Student: The target is a PadR family transcriptional regulator from the Terrabacteria group: MMKDEAYLQRLLTGWEEVAKHGQLTLWVLLALKDGPKHMADIKTFIAEATNQTLMVDEKSLYRALRRYYDTEMVDYESAPGKGPDRKVYRLNSLGAELLRRFIQRNIADVFWKPAIIQLMKEEKHS
The starting minibinder is: SIKISKKLQKRLRKFLRENFKLYYLGVKRVLGKEKGKEFRELIFGFFRKYGEDEDIEELKEFFKQ

Predicted complex (target, then binder):
């Protein structure tokens, strides 16, 4: 692979597109990989995982969970109570496999490319 | 040895500051602790080369967990 700035710029553009469209999805699916959760617990998981630097608003989270249900990555069961907190969301086997493939393709395969390793790990040379 | 422009350095720094926590957690939880450790090393390497002191302090605080 050629190791020039144009190549790295093209890779970074791709990374930015993936991040732009997938950051909330990744957080929610990772929270559910940790176990079934109410919406409030998903928010808490993300806040704790990021030392309180990412606080997901409820409207965005609800729309995302609805989308993951509609695309068959997430299921839920209703529990006693009112409103969105009554639903216990879970990552199903399709969602778990898609999460794994997403992490492998868009993060691991990207960051372990030789040019990227060289860029990030390279120490100064005299 | 790869030399990159300051413009590209800033763009990478911004991207990694915005995403390193999610990507680290994803790699660690989905691909395992050893891959997570490798990713952490890459992140530290980048910020030691191209970041500011505040980046390093944020990394240290985050990875204390």
């Amino acid at each position: 692979m050629m190791k020039d700035e144009a190549y790295l710029q093209r890779l970074l553009t791709g990374w930015e597109e993936v991040a732009k469209h997938g950051q909330l999805t990744l957080w929610v699916l990772l929270a559910l990989k940790d176990g079934p959760k109410h919406m409030a617990d998903i928010k808490t998981f993300i806040a704790e995982a990021t030392n309180q630097t990412l606080m997901v608003d409820e409207k965005s989270l609800y729309r995302a969970l609805r989308r993951y249900y509609d695309t068959e990555m997430v299921d839920y069961e209703s529990a006693p109570g009112k409103g969105p907190d009554r639903k216990v969301y879970r990552l199903n086997s399709l969602g778990a496999e898609l999460l794994r493939r997403f992490i492998q393709r868009n993060i691991a395969d990207v960051f372990w490319k030789p040019a990227i390793i060289q860029l990030m790990k390279e120490e100064k040379h005299s | 040895s790869i030399k990159i422009s300051k413009k590209l350095q800033k763009r990478l720094r911004k991207f990694l500051r915005e995403n390193f926590k999610l990507y680290y957690l994803g790699v660690k939880r989905v691909l395992g602790k050893e891959k997570g450790k490798e990713f952490r090393e890459l992140i530290f390497g980048f910020f030691r080369k191209y970041g500011e002191d505040e980046d390093i302090e944020e990394l240290k605080e985050f990875f204390k967990q």
Where do they meet?

Tutor: The binder's two helices cover a largely helical site, including target W15, W27, F111, W112, L119 and M120. All structures and effects here come from prediction, with no binding measured.

Student: Binder F39 packs against target F111 and W112. What does F39V do to predicted binding?

Tutor: Decline, and a large one. No reliable complex emerges. In this setting, valine may leave too much space beside those rings.

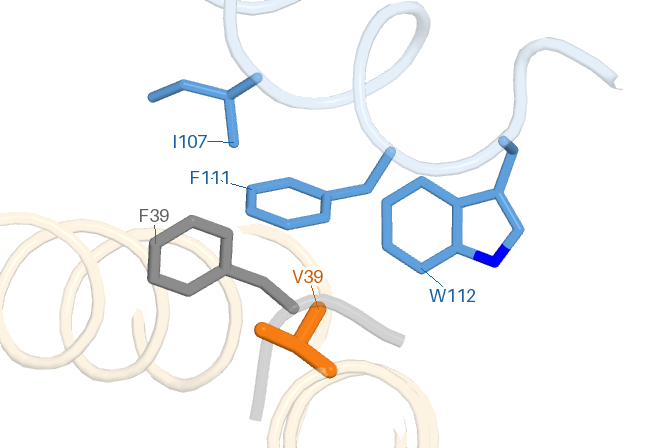
F39V near target F111 and W112, with the old side chain gray, the new orange and target residues blue. Throughout, dashed lines are the polar contacts of just the one model drawn; the text follows the consensus of the predictions, so the two can differ.

Student: Binder R29 forms a salt bridge with target D34. Is R29M tolerated?

Tutor: Yes, and predicted affinity even improves. Methionine lies against target L30, K33, D34 and F45, so nonpolar packing probably outweighs the lost charge pair. R29M joins the parent, our best design so far.

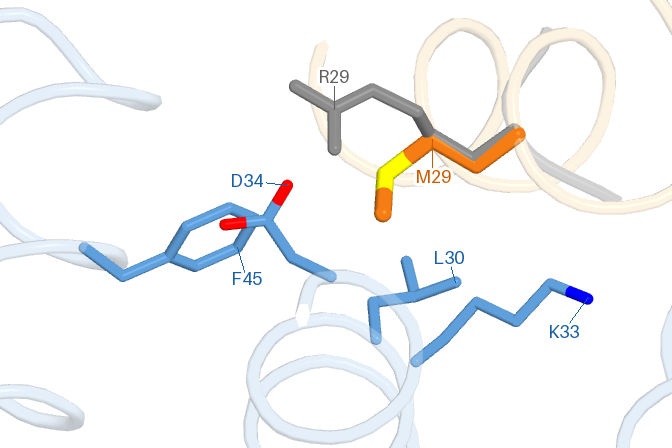
R29M with target L30, K33, D34 and F45.

Student: Binder L22 touches target Q23, L26 and W27. Where does L22W stand against the parent?

Tutor: Far behind in predicted binding. Tryptophan reaches target A19 and I107 but leaves Q23, and binder F15 loses target A19. The ring may be too bulky.

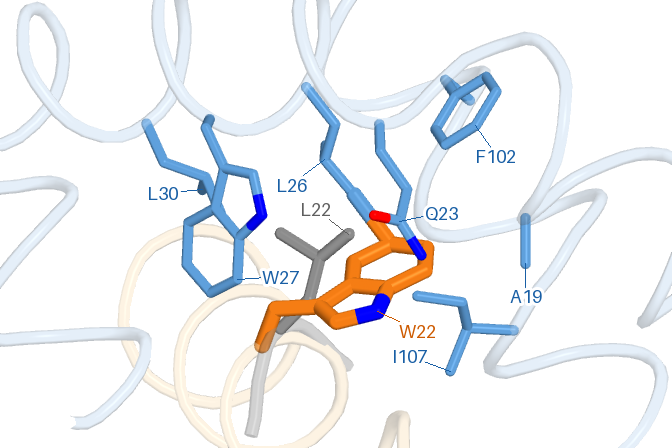
L22W among target A19, Q23, L26, W27 and I107.

Student: Binder G45 just grazes target M120 and E122. Does G45S affect binding?

Tutor: It doesn't appear to in the predictions. Serine hydrogen-bonds to both residues' backbones, perhaps only replacing bonds to water. The parent keeps glycine.

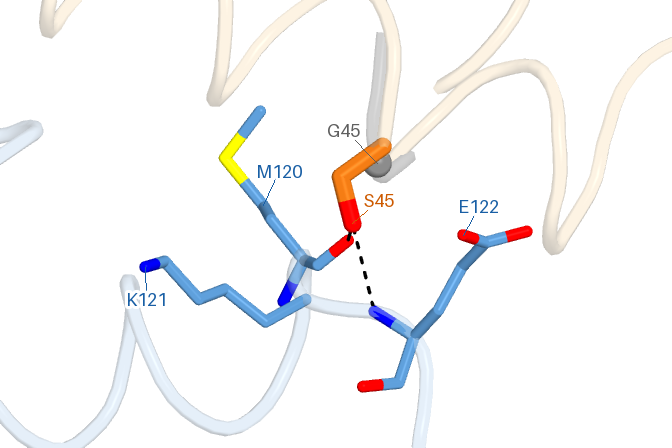
G45S beside target M120 and E122.

Student: Back to binder L22, against target Q23, L26 and W27. Does L22F compromise binding?

Tutor: Yes, predicted binding weakens. Phenylalanine adds target L30, I103 and I107 but also gives up Q23. Both aromatics reach new neighbors yet fare worse, suggesting leucine's shape fits better.

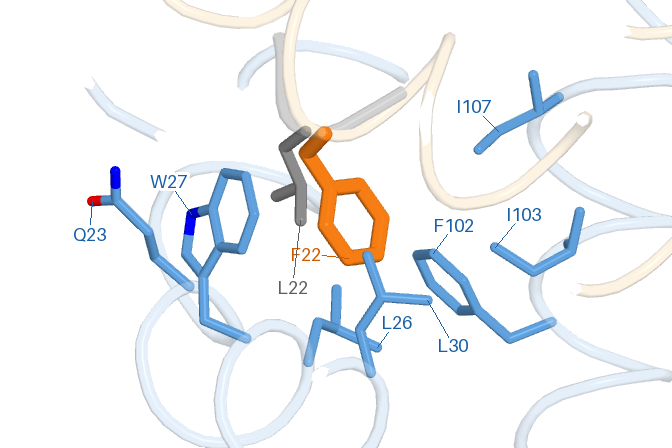
L22F among target Q23, L26, W27, L30, I103 and I107.

Student: Binder I4, in a loop, rests on target L119. Would I4L bind more weakly or more strongly?

Tutor: Probably neither; the predictions are roughly equal. The similarly sized leucine keeps that contact, though binder I2 loses target A115. I4 stays.

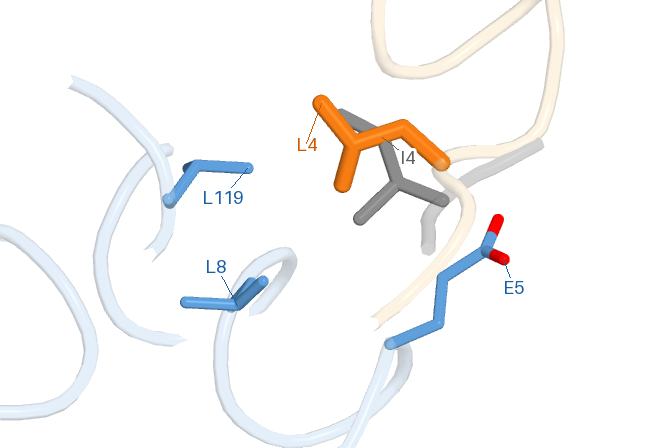
I4L beside target L119.

Student: Binder F15 covers target L12, W15, E16 and A19. What is the predicted effect of F15M?

Tutor: None. Methionine retains only target W15, and binder I2 leaves the target. New contacts, including binder F20 against target F111, may compensate. F15 remains.

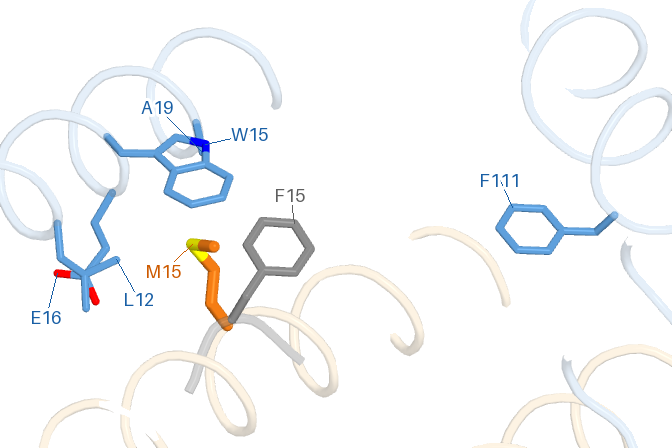
F15M with target L12, W15, E16 and A19.

Student: Binder F46 packs against target M120, and their backbones share a hydrogen bond. Is F46I tolerated?

Tutor: No, predicted affinity drops. Isoleucine still touches target M120, but the hydrogen bond goes, as do binder I2's contacts. The ring may help hold the backbones in register.

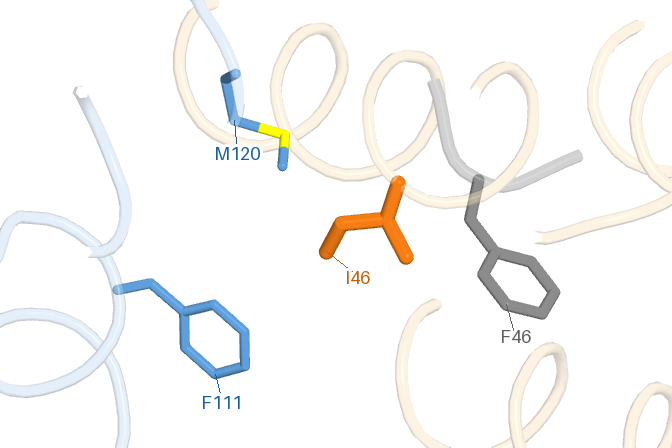
F46I near target F111 and M120.

Student: Binder I2 touches target A115, Q118 and L119, while binder L8 touches target E5 and Q9. Where does I2M/L8R stand?

Tutor: Far behind the parent, as modelled. Methionine moves to target L8, arginine keeps only target Q9, and binder I4 loses target L119. The binder's N-terminal end seems displaced, but neither mutation can be blamed alone.

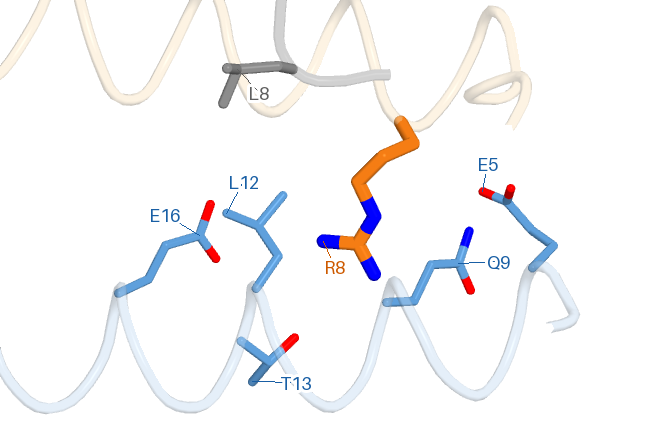
L8R near target E5, Q9 and L12, with the old binder laid onto the new pose.

Student: Does F46K, replacing the binder's ring against target M120, affect binding?

Tutor: It seems to: predicted binding weakens greatly, with no dependable arrangement of the complex. A charged amine plausibly suits this nonpolar contact poorly.

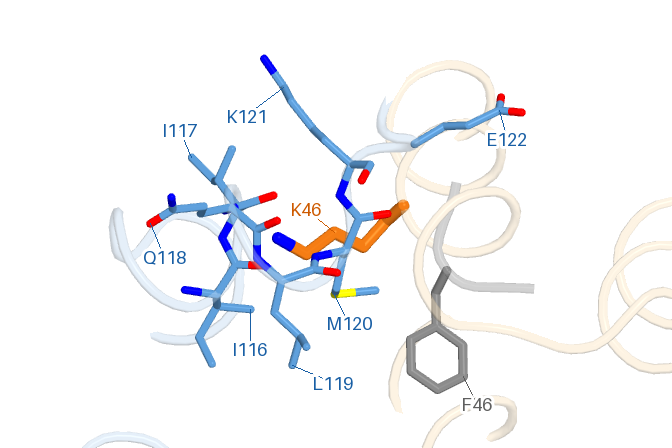
F46K near target L119, M120 and K121, with the variant laid onto the earlier design's pose.

Student: Binder L12 meets target L12 and W15. Does L12M compromise binding?

Tutor: No, it is predicted to match the parent. Methionine keeps both contacts and adds target L119, so either nonpolar chain seems adequate. The parent is unchanged.

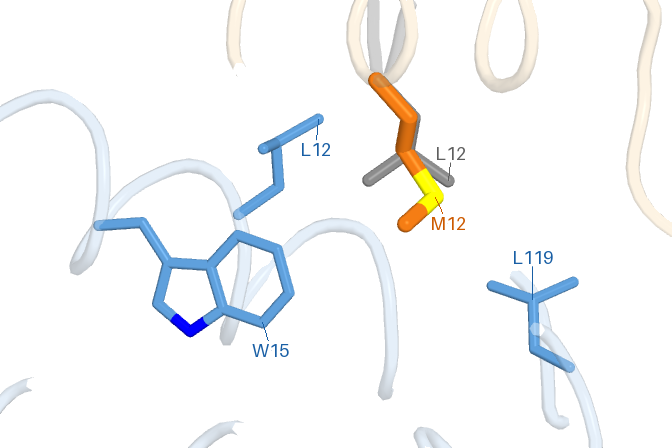
L12M with target L12, W15 and L119.

Student: Binder F39 contacts target F111 and W112, and binder L42 contacts target I117 and M120. Would F39Y/L42A be weaker or stronger?

Tutor: Much weaker, most likely, with no convincing complex predicted. Tyrosine could bury a hydroxyl and alanine could leave a cavity, but their effects can't be separated.

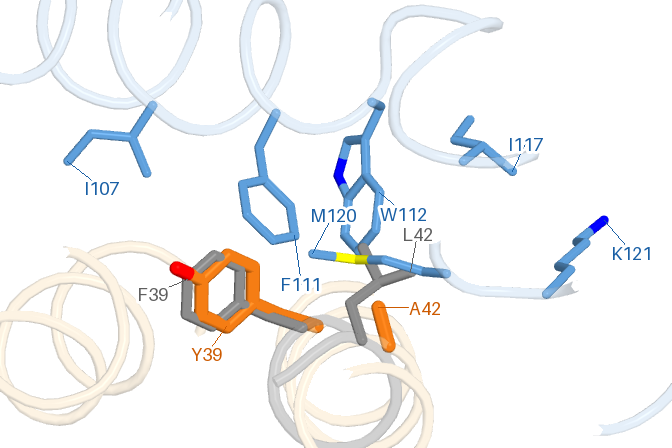
F39Y/L42A near target F111, W112, I117 and M120.

Student: Binder L8 sits against target E5 and Q9, and binder K35 against target W112. A verdict on L8Y/K35I?

Tutor: Decline, in predicted binding. Tyrosine packs against target L8, Q9 and L12 and hydrogen-bonds to the target L8 backbone, while isoleucine keeps target W112. Binder I2 loses target L119 and binder F15 loses target A19, but the contacts don't identify a culprit.

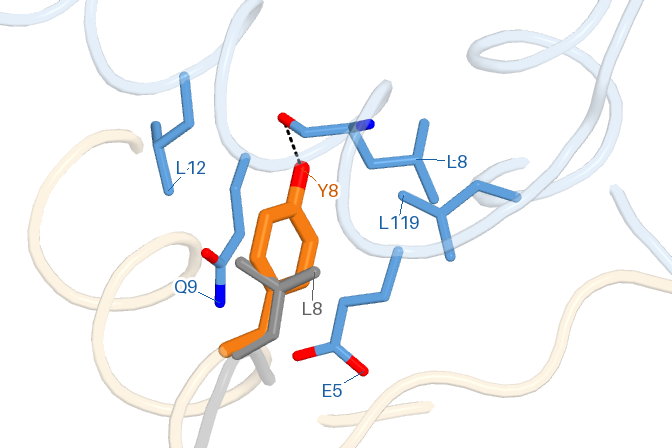
L8Y with target E5, L8, Q9 and L12.

Student: Is F46M tolerated, where binder F46 has its packing and backbone bond with target M120?

Tutor: No, predicted affinity falls sharply. As with isoleucine, the packing survives while the hydrogen bond and binder I2's contacts vanish. Being nonpolar is apparently not enough here; the ring's shape seems to matter.

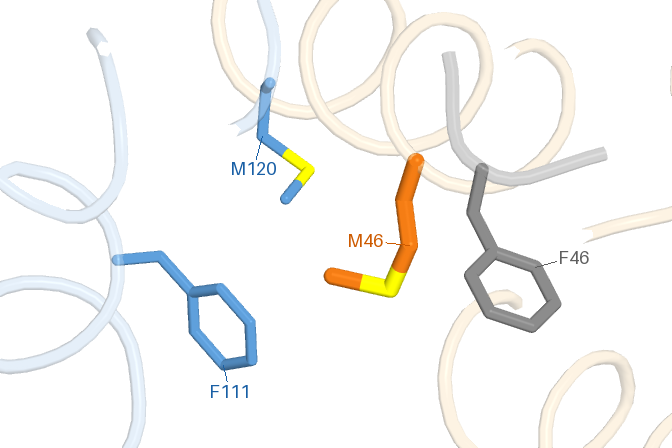
F46M near target F111 and M120.

Student: Binder Y23 lies against target I107 and F111, and binder F39 against target F111 and W112. Where does Y23F/F39V stand?

Tutor: Ahead in predicted binding, so both mutations enter the parent. Binder F23 adds target W15, V39 keeps target F111 and W112, and binder L42 gains target F111. Removing the hydroxyl and shrinking a neighbor may let this nonpolar cluster repack.

Student: Even though F39V fared so badly alone?

Tutor: Yes, its effect seems to depend on context. That earlier variant lacked both Y23F and R29M, and Y23F is untested alone, so the credit goes to the pair.

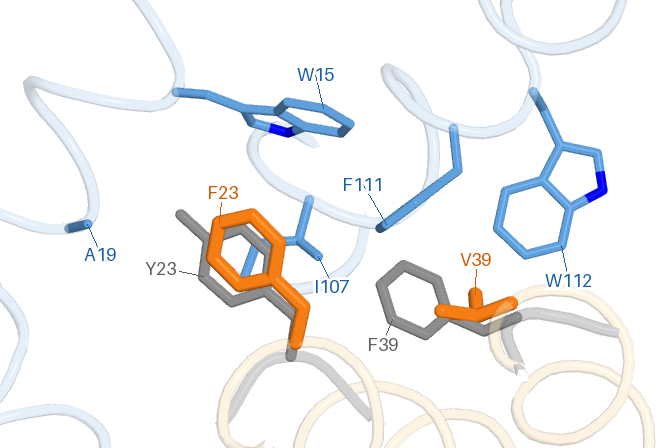
Y23F/F39V with target W15, I107, F111 and W112.

Student: Binder R48 packs against target E122 and forms a salt bridge with it. Does R48L affect binding?

Tutor: Not appreciably, as computed. Leucine keeps the packing without the charge pair, which may be too exposed to contribute much. R48 stays.

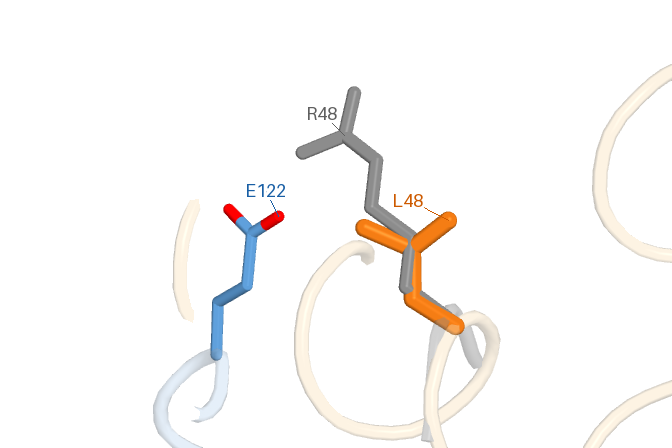
R48L beside target E122.

Student: Binder L8 still touches target E5 and Q9. Does L8F compromise binding?

Tutor: No, it's a predicted improvement and is kept. Phenylalanine retains those contacts and adds target L8 and L12, while binder F23 gains target V18. The ring probably covers more nonpolar surface. Tyrosine reached those leucines too, but it lost target E5 and came with K35I in a different parent, so we can't simply blame its hydroxyl.

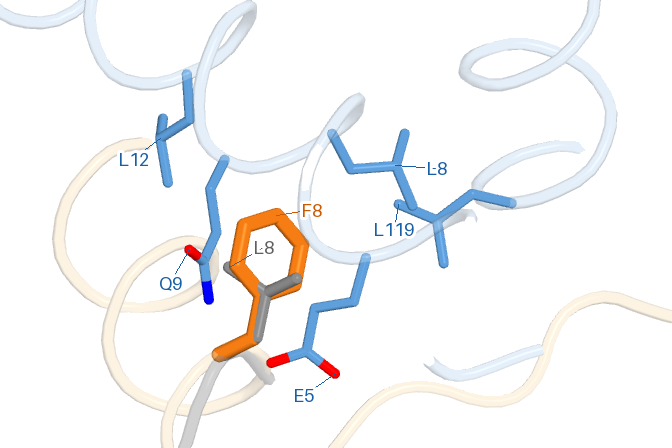
L8F with target E5, L8, Q9 and L12.

Student: Which design is best overall?

Tutor: L8F/Y23F/R29M/F39V, predicted to bind far better than the start, with a confidently modelled interface: SIKISKKFQKRLRKFLRENFKLFYLGVKMVLGKEKGKEVRELIFGFFRKYGEDEDIEELKEFFKQ

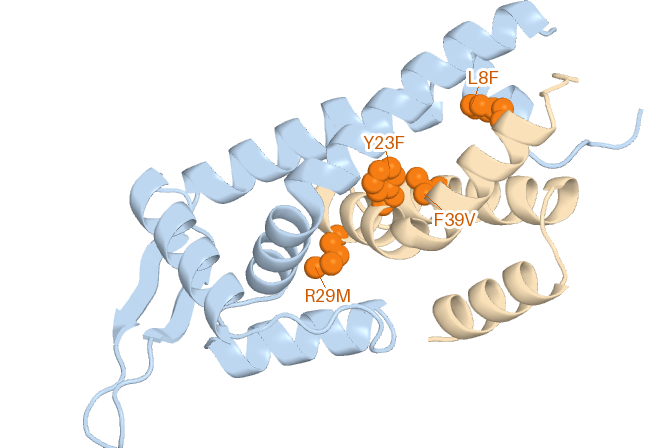
The final complex, with the target pale blue, the binder pale orange and side chains differing from the start as orange spheres.

Student: So what does this target want from a binder?

Tutor: The predictions favor well-fitted nonpolar side chains. On the binder's first helix, that means phenylalanine at 8 against target L8 and L12, leucine at 22 against target L26 and W27, and methionine at 29 against target L30 and F45. Around target F111, they favor binder F23 and V39 together, with L42 alongside. On the second helix, binder F46 should stay, along with its backbone bond to target M120.

Binder positions 4, 12, 15, 45 and 48 accept the substitutions tried with little predicted change, and an extra hydrogen bond or salt bridge need not help. The predictions argue against aromatics at binder 22, isoleucine, methionine or lysine at 46, F39V on its own in the starting design, and the pairs I2M/L8R, F39Y/L42A and L8Y/K35I.